# Designing a nanobody against barstar

The target is the RNase (barnase) inhibitor barstar from Crossiella, or possibly one domain of it.

Target sequence: MTPVEHVVDGSTLRTGRAALAAFAEALSFPDYFGGNLDALYDCLTDLSWLPAVEHHVHWTHAEVLRRNDPDAFAGISEVLADAVAANPLLTVRVTA

Starting nanobody, numbered sequentially rather than by an antibody scheme: EVQLVESGGGLVQAGGSLRLSCVASGITISDSVLAWYRQPPGNERDWVATISGTATLYADSVKGRFTVSRDNAKNTLYLQMNSLEPEDTATYYCWDYYHRIWGQGTLVTVSS

Folding the sequences together gives this model.
């Protein structure tokens, strides 16, 4: 089974709202995605609209959000940690 | 009054190991989301790792070398740092997401 690679390009993501939208785009979240942290968790632990294989998410330039919206960065990093622990098909790599 | 106090910093040779501690008072760490950050000399504070319950997330630059853990009985967060490199030189801070507080920091210097 071939893993699917997803890139969240963080180079212009300066707000939590922008970052949440970028995750939704990269992982093709359904139209019911509410654009908040609870919704992010629910979608990352579901992924039923994608193939039933491993999904590797790479969030690049994550320092952009960290520097511009540190509260959003903290919240998203919490959700990513929790989602990876809850969903064995999900892995996340975070680079500056 | 919530307080975080880091300790365990010092001078270590490249390739070495060091364990940092962050002792919390005024909160119960088992109920919180905690993180380690570091500030290299003359640079901005960079994220290192987050722990939520037993779930962890690491910056790619430290993944496989650093391990975050907590001891709920001692109300203490730990950062085990292995295979240290000169670029790991920084003041290390613990941070509590829910209370929005920082510790005072502990300096780690990695010499080549």
């Amino acid at each position: 089974m071939t893993p699917v690679e997803h890139v969240v390009d963080g180079s212009t993501l300066r707000t939590g709202r922008a970052a949440l939208a970028a995750f939704a785009e990269a992982l093709s979240f359904p139209d019911y995605f509410g654009g908040n942290l609870d919704a992010l968790y629910d979608c990352l632990t579901d992924l039923s609209w994608l193939p039933a294989v491993e999904h590797h998410v790479h969030w690049t330039h994550a320092e952009v959000l960290r520097r511009n919206d540190p509260d959003a960065f903290a919240g998203i990093s919490e959700v990513l940690a929790d989602a990876v622990a809850a969903n064995p098909l999900l892995t996340v790599r975070v680079t500056a | 009054e919530v307080q975080l106090v880091e300790s365990g910093g010092g001078l270590v040779q490249a390739g070495g190991s060091l364990r940092l501690s962050c002792v919390a008072s005024g909160i119960t760490i088992s109920d919180s989301v905690l993180a380690w950050y570091r500030q290299p000399p003359g640079n901005e504070r960079d994220w290192v790792a987050t722990i939520s319950g037993t779930a962890t997330l690491y910056a790619d630059s430290v993944k496989g070398r650093f391990t975050v853990s907590r001891d709920n009985a001692k109300n203490t967060l730990y950062l085990q740092m292995n295979s240290l490199e000169p670029e790991d030189t920084a003041t290390y801070y613990c941070w509590d997401y829910y209370h929005r507080i920082w510790g005072q920091g502990t300096l780690v210097t990695v010499s080549s």

All structures and binding effects here are computed, and none is an experimental finding.

## CDR3 and the neighbouring framework

The starting design is the current lead, and its R100 in CDR3 forms a salt bridge with target D71. True or false: R100Y would cost the binder some predicted binding?

Prediction: True, much is lost. No reliable pose emerges, probably because neutral tyrosine cannot replace the charge pairing.

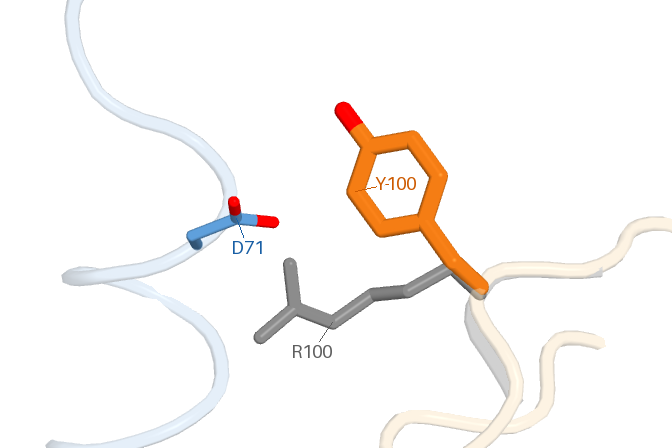
R100Y overlaid on the earlier pose near D71, with the old side chain gray, the new one orange and target residues blue. Only one of the repeated predictions is pictured each time, with dashes for its possible hydrogen bonds; a bond that most other predictions lack is treated as absent in the text.

Binder Y58 and A59 in CDR2 graze target V94, while W95 in CDR3 rests against target A74. Does a design with Y58R, A59V and W95S gain or lose predicted affinity?

Prediction: It loses a great deal. R58 and S95 make no lasting contact and V59 still only grazes V94, although binder Y97 now meets target D71. Losing the broad tryptophan ring may matter, but the substitutions cannot be separated.

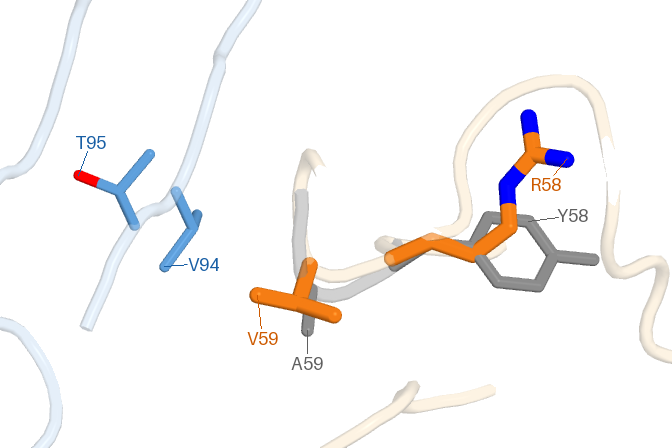
A59V and Y58R near target V94 and T95.

Return to binder R100 and its salt bridge with target D71. Would R100L be expected to bind better or worse than the current lead?

Prediction: Far worse, with no dependable pose. Neither an aromatic nor an aliphatic residue stands in for arginine, suggesting that its positive charge matters.

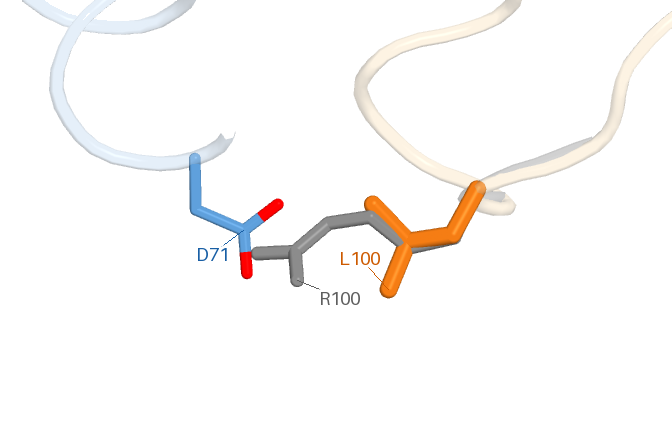
R100L overlaid on the earlier pose beside target D71.

## CDR2 and the target helix

Binder S52 hydrogen-bonds to target D82. Is S52A favourable or unfavourable for modelled binding?

Prediction: Strongly unfavourable. The binder cannot be placed with confidence. Alanine is serine without its hydroxyl, so the lost hydrogen bond is the likely cause.

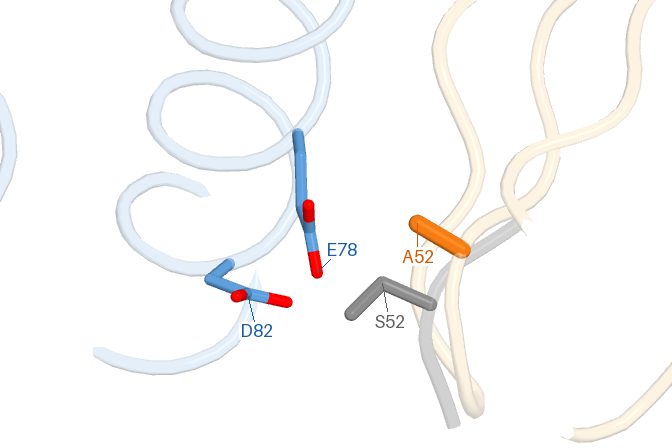
S52A near target E78 and D82.

Binder A55 sits against target A81, and L57 nestles among target S77, L80, A81 and V92. True or false: A55S with L57T would weaken predicted binding?

Prediction: True, and greatly. The pose becomes uncertain. Both substitutions bring hydroxyls to a largely nonpolar patch, and threonine may be too short to fill leucine's place.

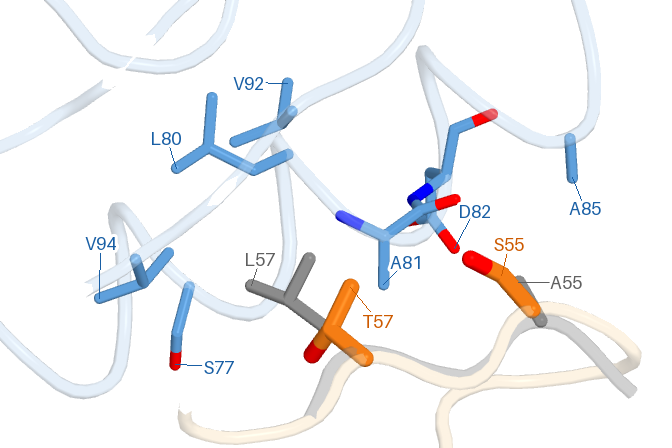
L57T and A55S overlaid on the earlier pose near target S77, L80, A81 and V92.

Binder T56 and A59 brush target A81 and V94 respectively, and Y98 in CDR3 hydrogen-bonds to target E78. Does combining T56S, A59G and Y98K raise or lower computed affinity?

Prediction: It lowers it sharply, leaving no trustworthy pose. Lysine might seem a natural partner for glutamate, but any benefit could be masked by losing the tyrosine or by glycine loosening the backbone.

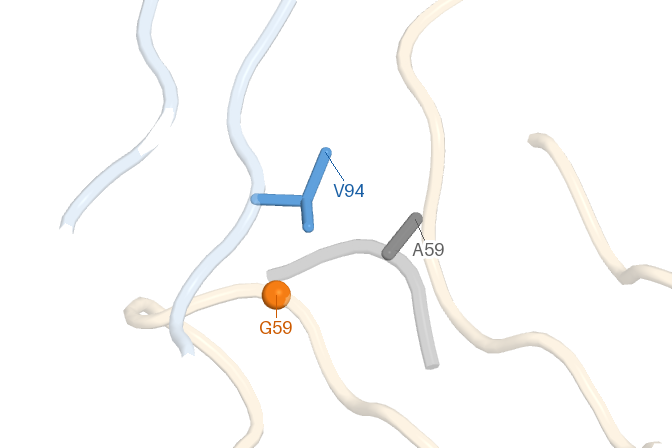
A59G beside target V94.

## The CDR1 and CDR3 side of the interface

Binder T28 in CDR1 has no lasting target contact, while Y97 lies against target A74 and G75. Would a design with T28D and Y97H be expected to bind better or worse?

Prediction: Better, and it becomes the current lead, carrying both substitutions forward. D28 also makes no lasting contact, H97 keeps only A74, and binder W95 loses its contact with A74. These contacts do not explain the gain, and neither substitution can be credited alone.

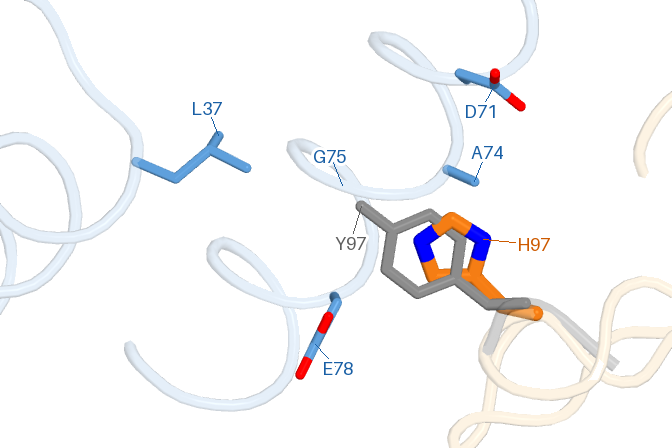
Y97H near target D71, A74, G75 and E78.

Binder H97 now touches target A74, and Y98 both leans on and hydrogen-bonds to target E78. Is H97L with Y98K favourable or unfavourable for predicted binding?

Prediction: Very unfavourable. L97 keeps the A74 contact and binder W95 regains it, but K98 makes no stable contact. The lost grip on E78 is a plausible cause, and a nearby opposite charge does not guarantee a salt bridge.

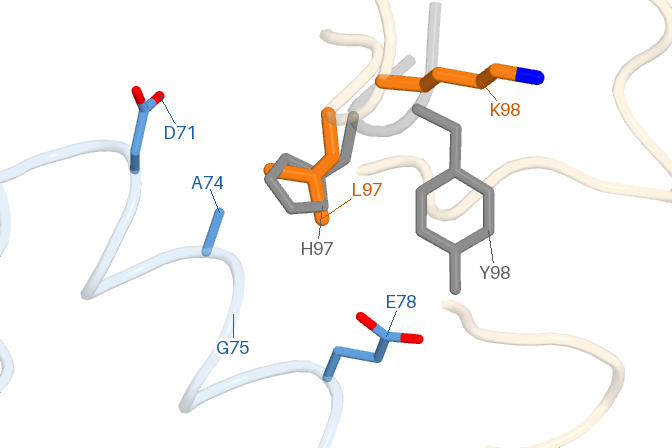
H97L and Y98K near target A74 and E78.

## CDR2 and the helix and strand beside it

Binder S52 bonds to target D82, Y58 skims target V94, and Y98 holds target E78. True or false: S52P, Y58N and Y98H together would cost predicted binding?

Prediction: True, the loss is large. No convincing pose appears. Proline removes the hydroxyl and constrains the loop, though either tyrosine replacement could also contribute.

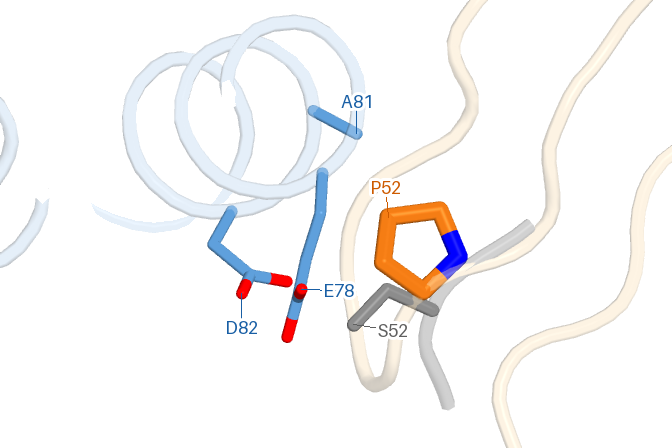
S52P overlaid on the earlier pose near target E78, A81 and D82.

Besides binder S52's bond to target D82, the current lead has L57 tucked against target S77, L80, A81, V92 and V94. Does S52L with L57E gain or lose modelled affinity?

Prediction: It loses heavily, and the pose is unresolved. The pair puts a hydrocarbon beside a carboxylate and a charge in a nonpolar patch, and both are probably costly.

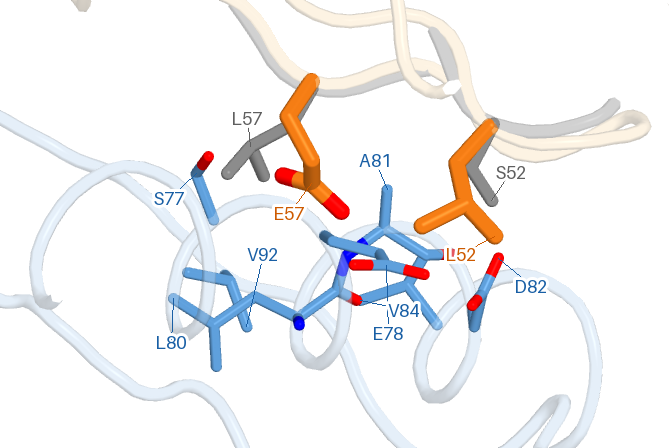
L57E and S52L overlaid on the earlier pose near target L80, A81, D82 and V92.

Now take binder L57 alone, spanning the target's helix and strand from S77 to V94. Would L57A be predicted to bind better or worse?

Prediction: Far worse, with no reliable placement. Alanine is nonpolar too, so the patch seems to need leucine's reach as well as its hydrophobicity.

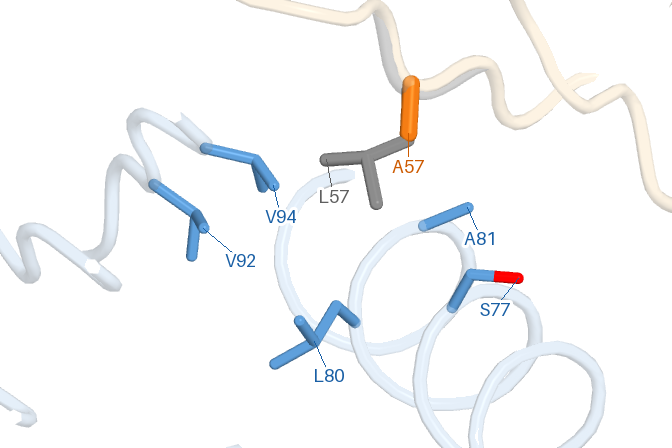
L57A overlaid on the earlier pose near target S77, L80, A81, V92 and V94.

Consider again the hydrogen bond from binder S52 to target D82. Is S52V favourable or unfavourable for computed binding?

Prediction: Highly unfavourable. No pose is well supported. Valine is fairly compact but, like alanine, has no side-chain donor to offer D82.

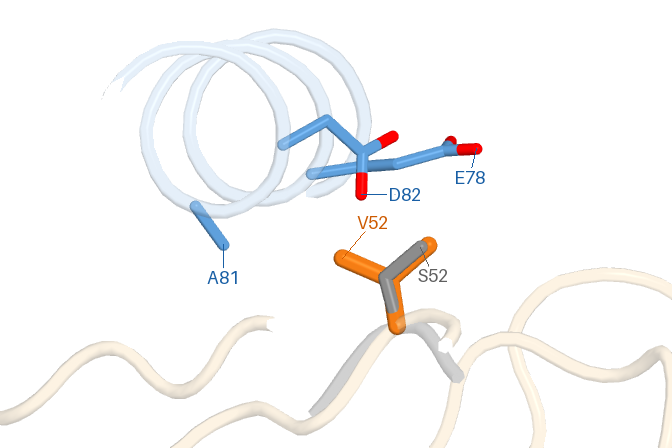
S52V overlaid on the earlier pose near target E78 and D82.

## The helix face from A74 to A85

Binder A55 rests on target A81, and H97 on target A74. True or false: A55W with H97K would reduce predicted binding?

Prediction: True, by a wide margin. The complex has no dependable pose. Tryptophan may be too bulky for alanine's place, but this design alone cannot assign the blame.

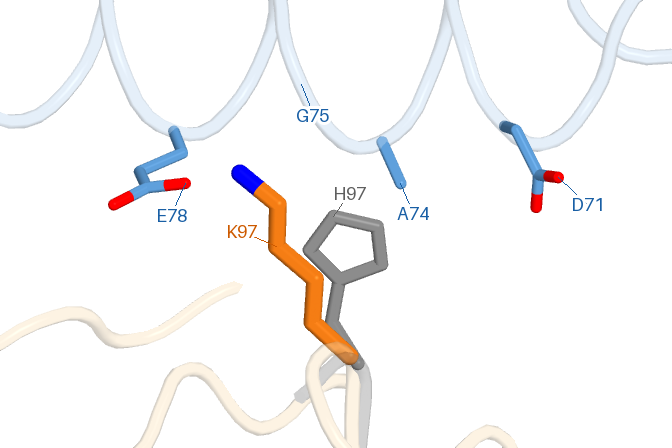
H97K overlaid on the earlier pose near target D71, A74 and E78.

Binder V33 in CDR1 lies against target E78, L57 fills the patch around target L80 and V92, and Y58 grazes target V94. Do V33Y, L57N and Y58I together gain or lose predicted affinity?

Prediction: They lose much of it, and no clear pose remains. Polar asparagine in leucine's place could be enough, so we learn little about the other substitutions.

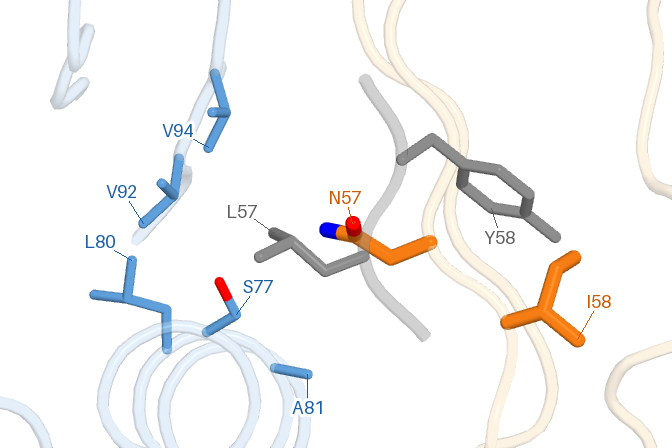
L57N and Y58I near target L80, A81, V92 and V94.

Binder S52 and R100 each engage a target aspartate, D82 and D71 respectively. Would S52R with R100L be expected to bind better or worse?

Prediction: Far worse, without a credible pose. R100L was already damaging alone, and arginine at 52, perhaps too long for the space, does not rescue it.

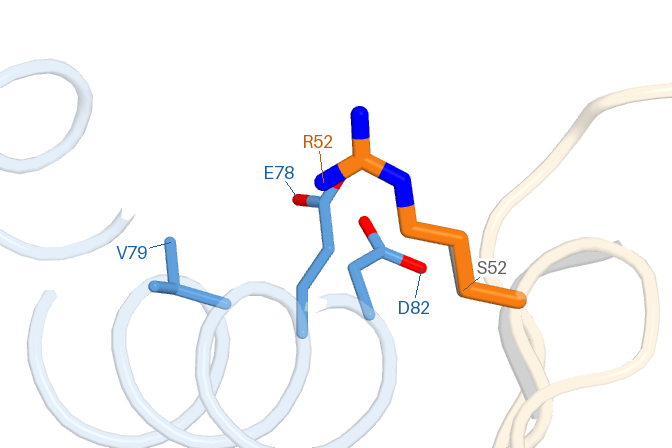
S52R overlaid on the earlier pose near target E78 and D82.

Binder H97 touches target A74, about one helical turn from E78. Is H97K on its own favourable or unfavourable for modelled binding?

Prediction: Favourable, and this design becomes the current lead. K97 keeps the A74 contact and adds a salt bridge to E78. Binder W95 returns to A74, while T50 loses its hydrogen bond and packing with target S77.

Lysine's long stem and charged tip probably suit this spot, where a small nonpolar residue adjoins an acid. The result also points to A55W as the problem in the earlier pairing.

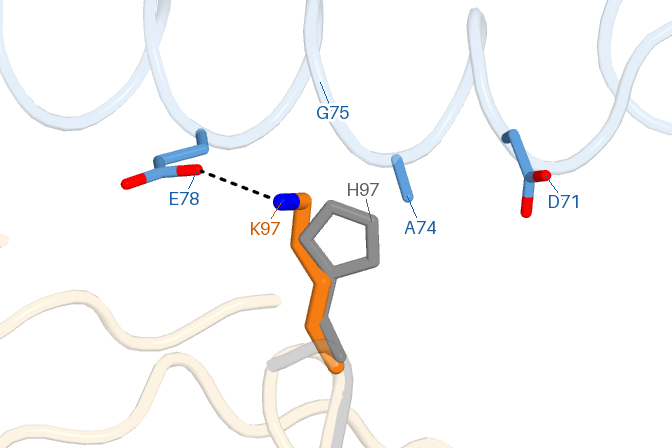
H97K near target D71, A74, G75 and E78.

In the current lead, binder L57 contacts target S77, L80, A81 and V92. True or false: L57Y would cost some predicted binding?

Prediction: True, a great deal. The binder finds no secure pose. With alanine apparently too small and tyrosine probably too large or rigid, the patch seems to select for shape.

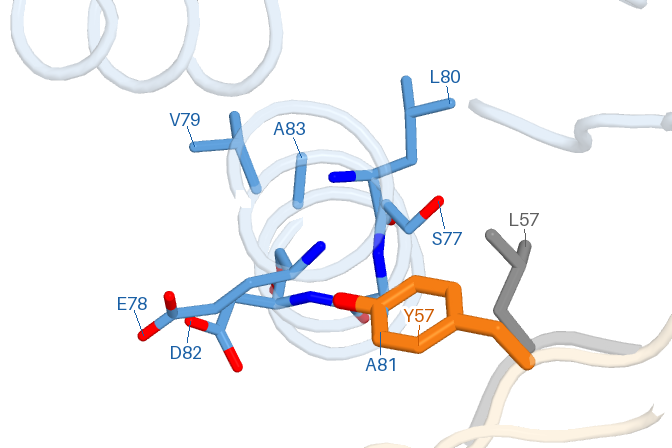
L57Y overlaid on the earlier pose near target S77, L80 and A81.

Binder V33 presses on target E78, S52 bonds to target D82, and A55 sits on target A81. Does a design with V33T, S52T and A55G gain or lose computed affinity?

Prediction: It gains, and all three substitutions enter the current lead. T33 keeps the packing on E78 and adds a hydrogen bond. T52 retains the D82 bond and packs against both acids, while G55 only brushes target A81, D82 and A85. Elsewhere, binder T54 gains a hydrogen bond to D82, K97 now packs against E78, and D60 loses its packing with target R93.

Threonine resembles valine in shape but carries a hydroxyl, which plausibly suits both sites. Glycine may help the loop settle, though no substitution can take the credit alone.

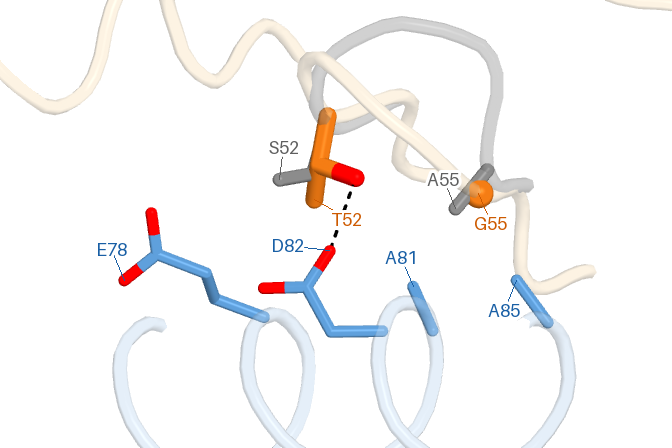
S52T and A55G near target E78, A81, D82 and A85.

Binder T33 hydrogen-bonds to target E78, while K97 forms a salt bridge with it and lies against target A74. Would T33D with K97L be predicted to bind better or worse?

Prediction: Worse, so the current lead stands. D33 still touches E78 but brings a like charge close to it, and L97 packs on target D71 and A74 without a salt bridge. Binder T50 regains its contacts with target S77 and meets E78, while W95 loses A74. Trading attraction for repulsion at E78 probably outweighs the added packing.

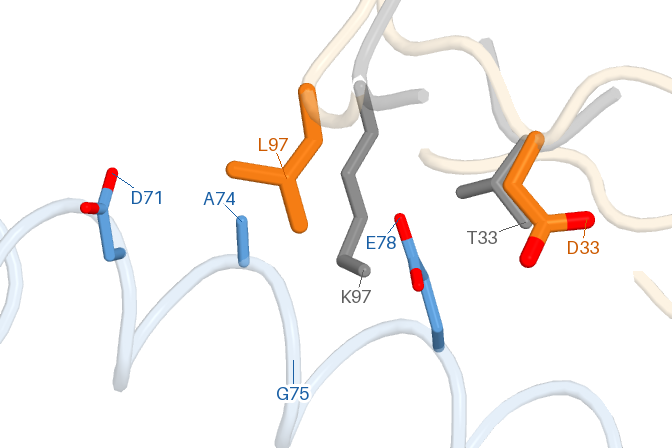
K97L and T33D near target D71, A74 and E78.

## What barstar wants from a binder

The best design carries T28D, V33T, S52T, A55G and Y97K. It is predicted to bind far better than the start, with a confidently modelled interface.

Its sequence: EVQLVESGGGLVQAGGSLRLSCVASGIDISDSTLAWYRQPPGNERDWVATITGTGTLYADSVKGRFTVSRDNAKNTLYLQMNSLEPEDTATYYCWDKYHRIWGQGTLVTVSS

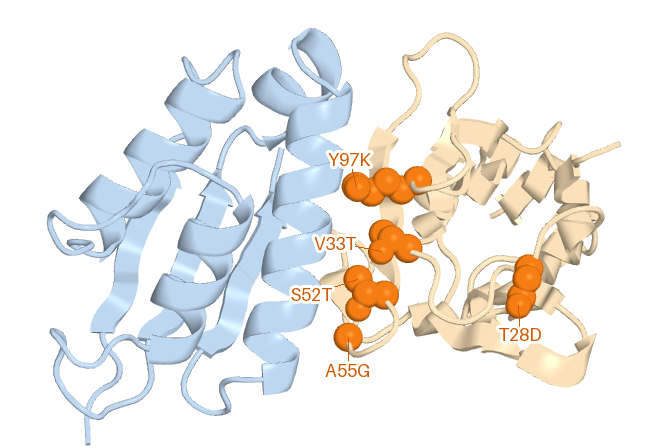
The whole final complex, with the target pale blue, the binder pale orange and side chains that differ from the start as orange spheres.

The predictions favour positive charges and hydroxyls facing the target's acids: binder R100 for D71, K97 and T33 for E78, and T52 and T54 for D82. They also favour leucine at binder 57, against the largely nonpolar patch of S77, L80, A81, V92 and V94, and a small residue at 55. W95 and Y98 seem worth keeping, although they were only ever changed alongside other residues.

The nanobody's framework supplies further modelled contacts that no substitution tests. E44 and D46 pair with target R67 and R66, W47 covers target F73 and V94, and D60 pairs with target R93 while bonding to the backbone of V94.

The predictions argue against removing the charge at binder 100 or the hydroxyl at 52, and against smaller, polar or aromatic replacements at 57. More tentatively, they disfavour bulk at 55 and a negative charge beside target E78.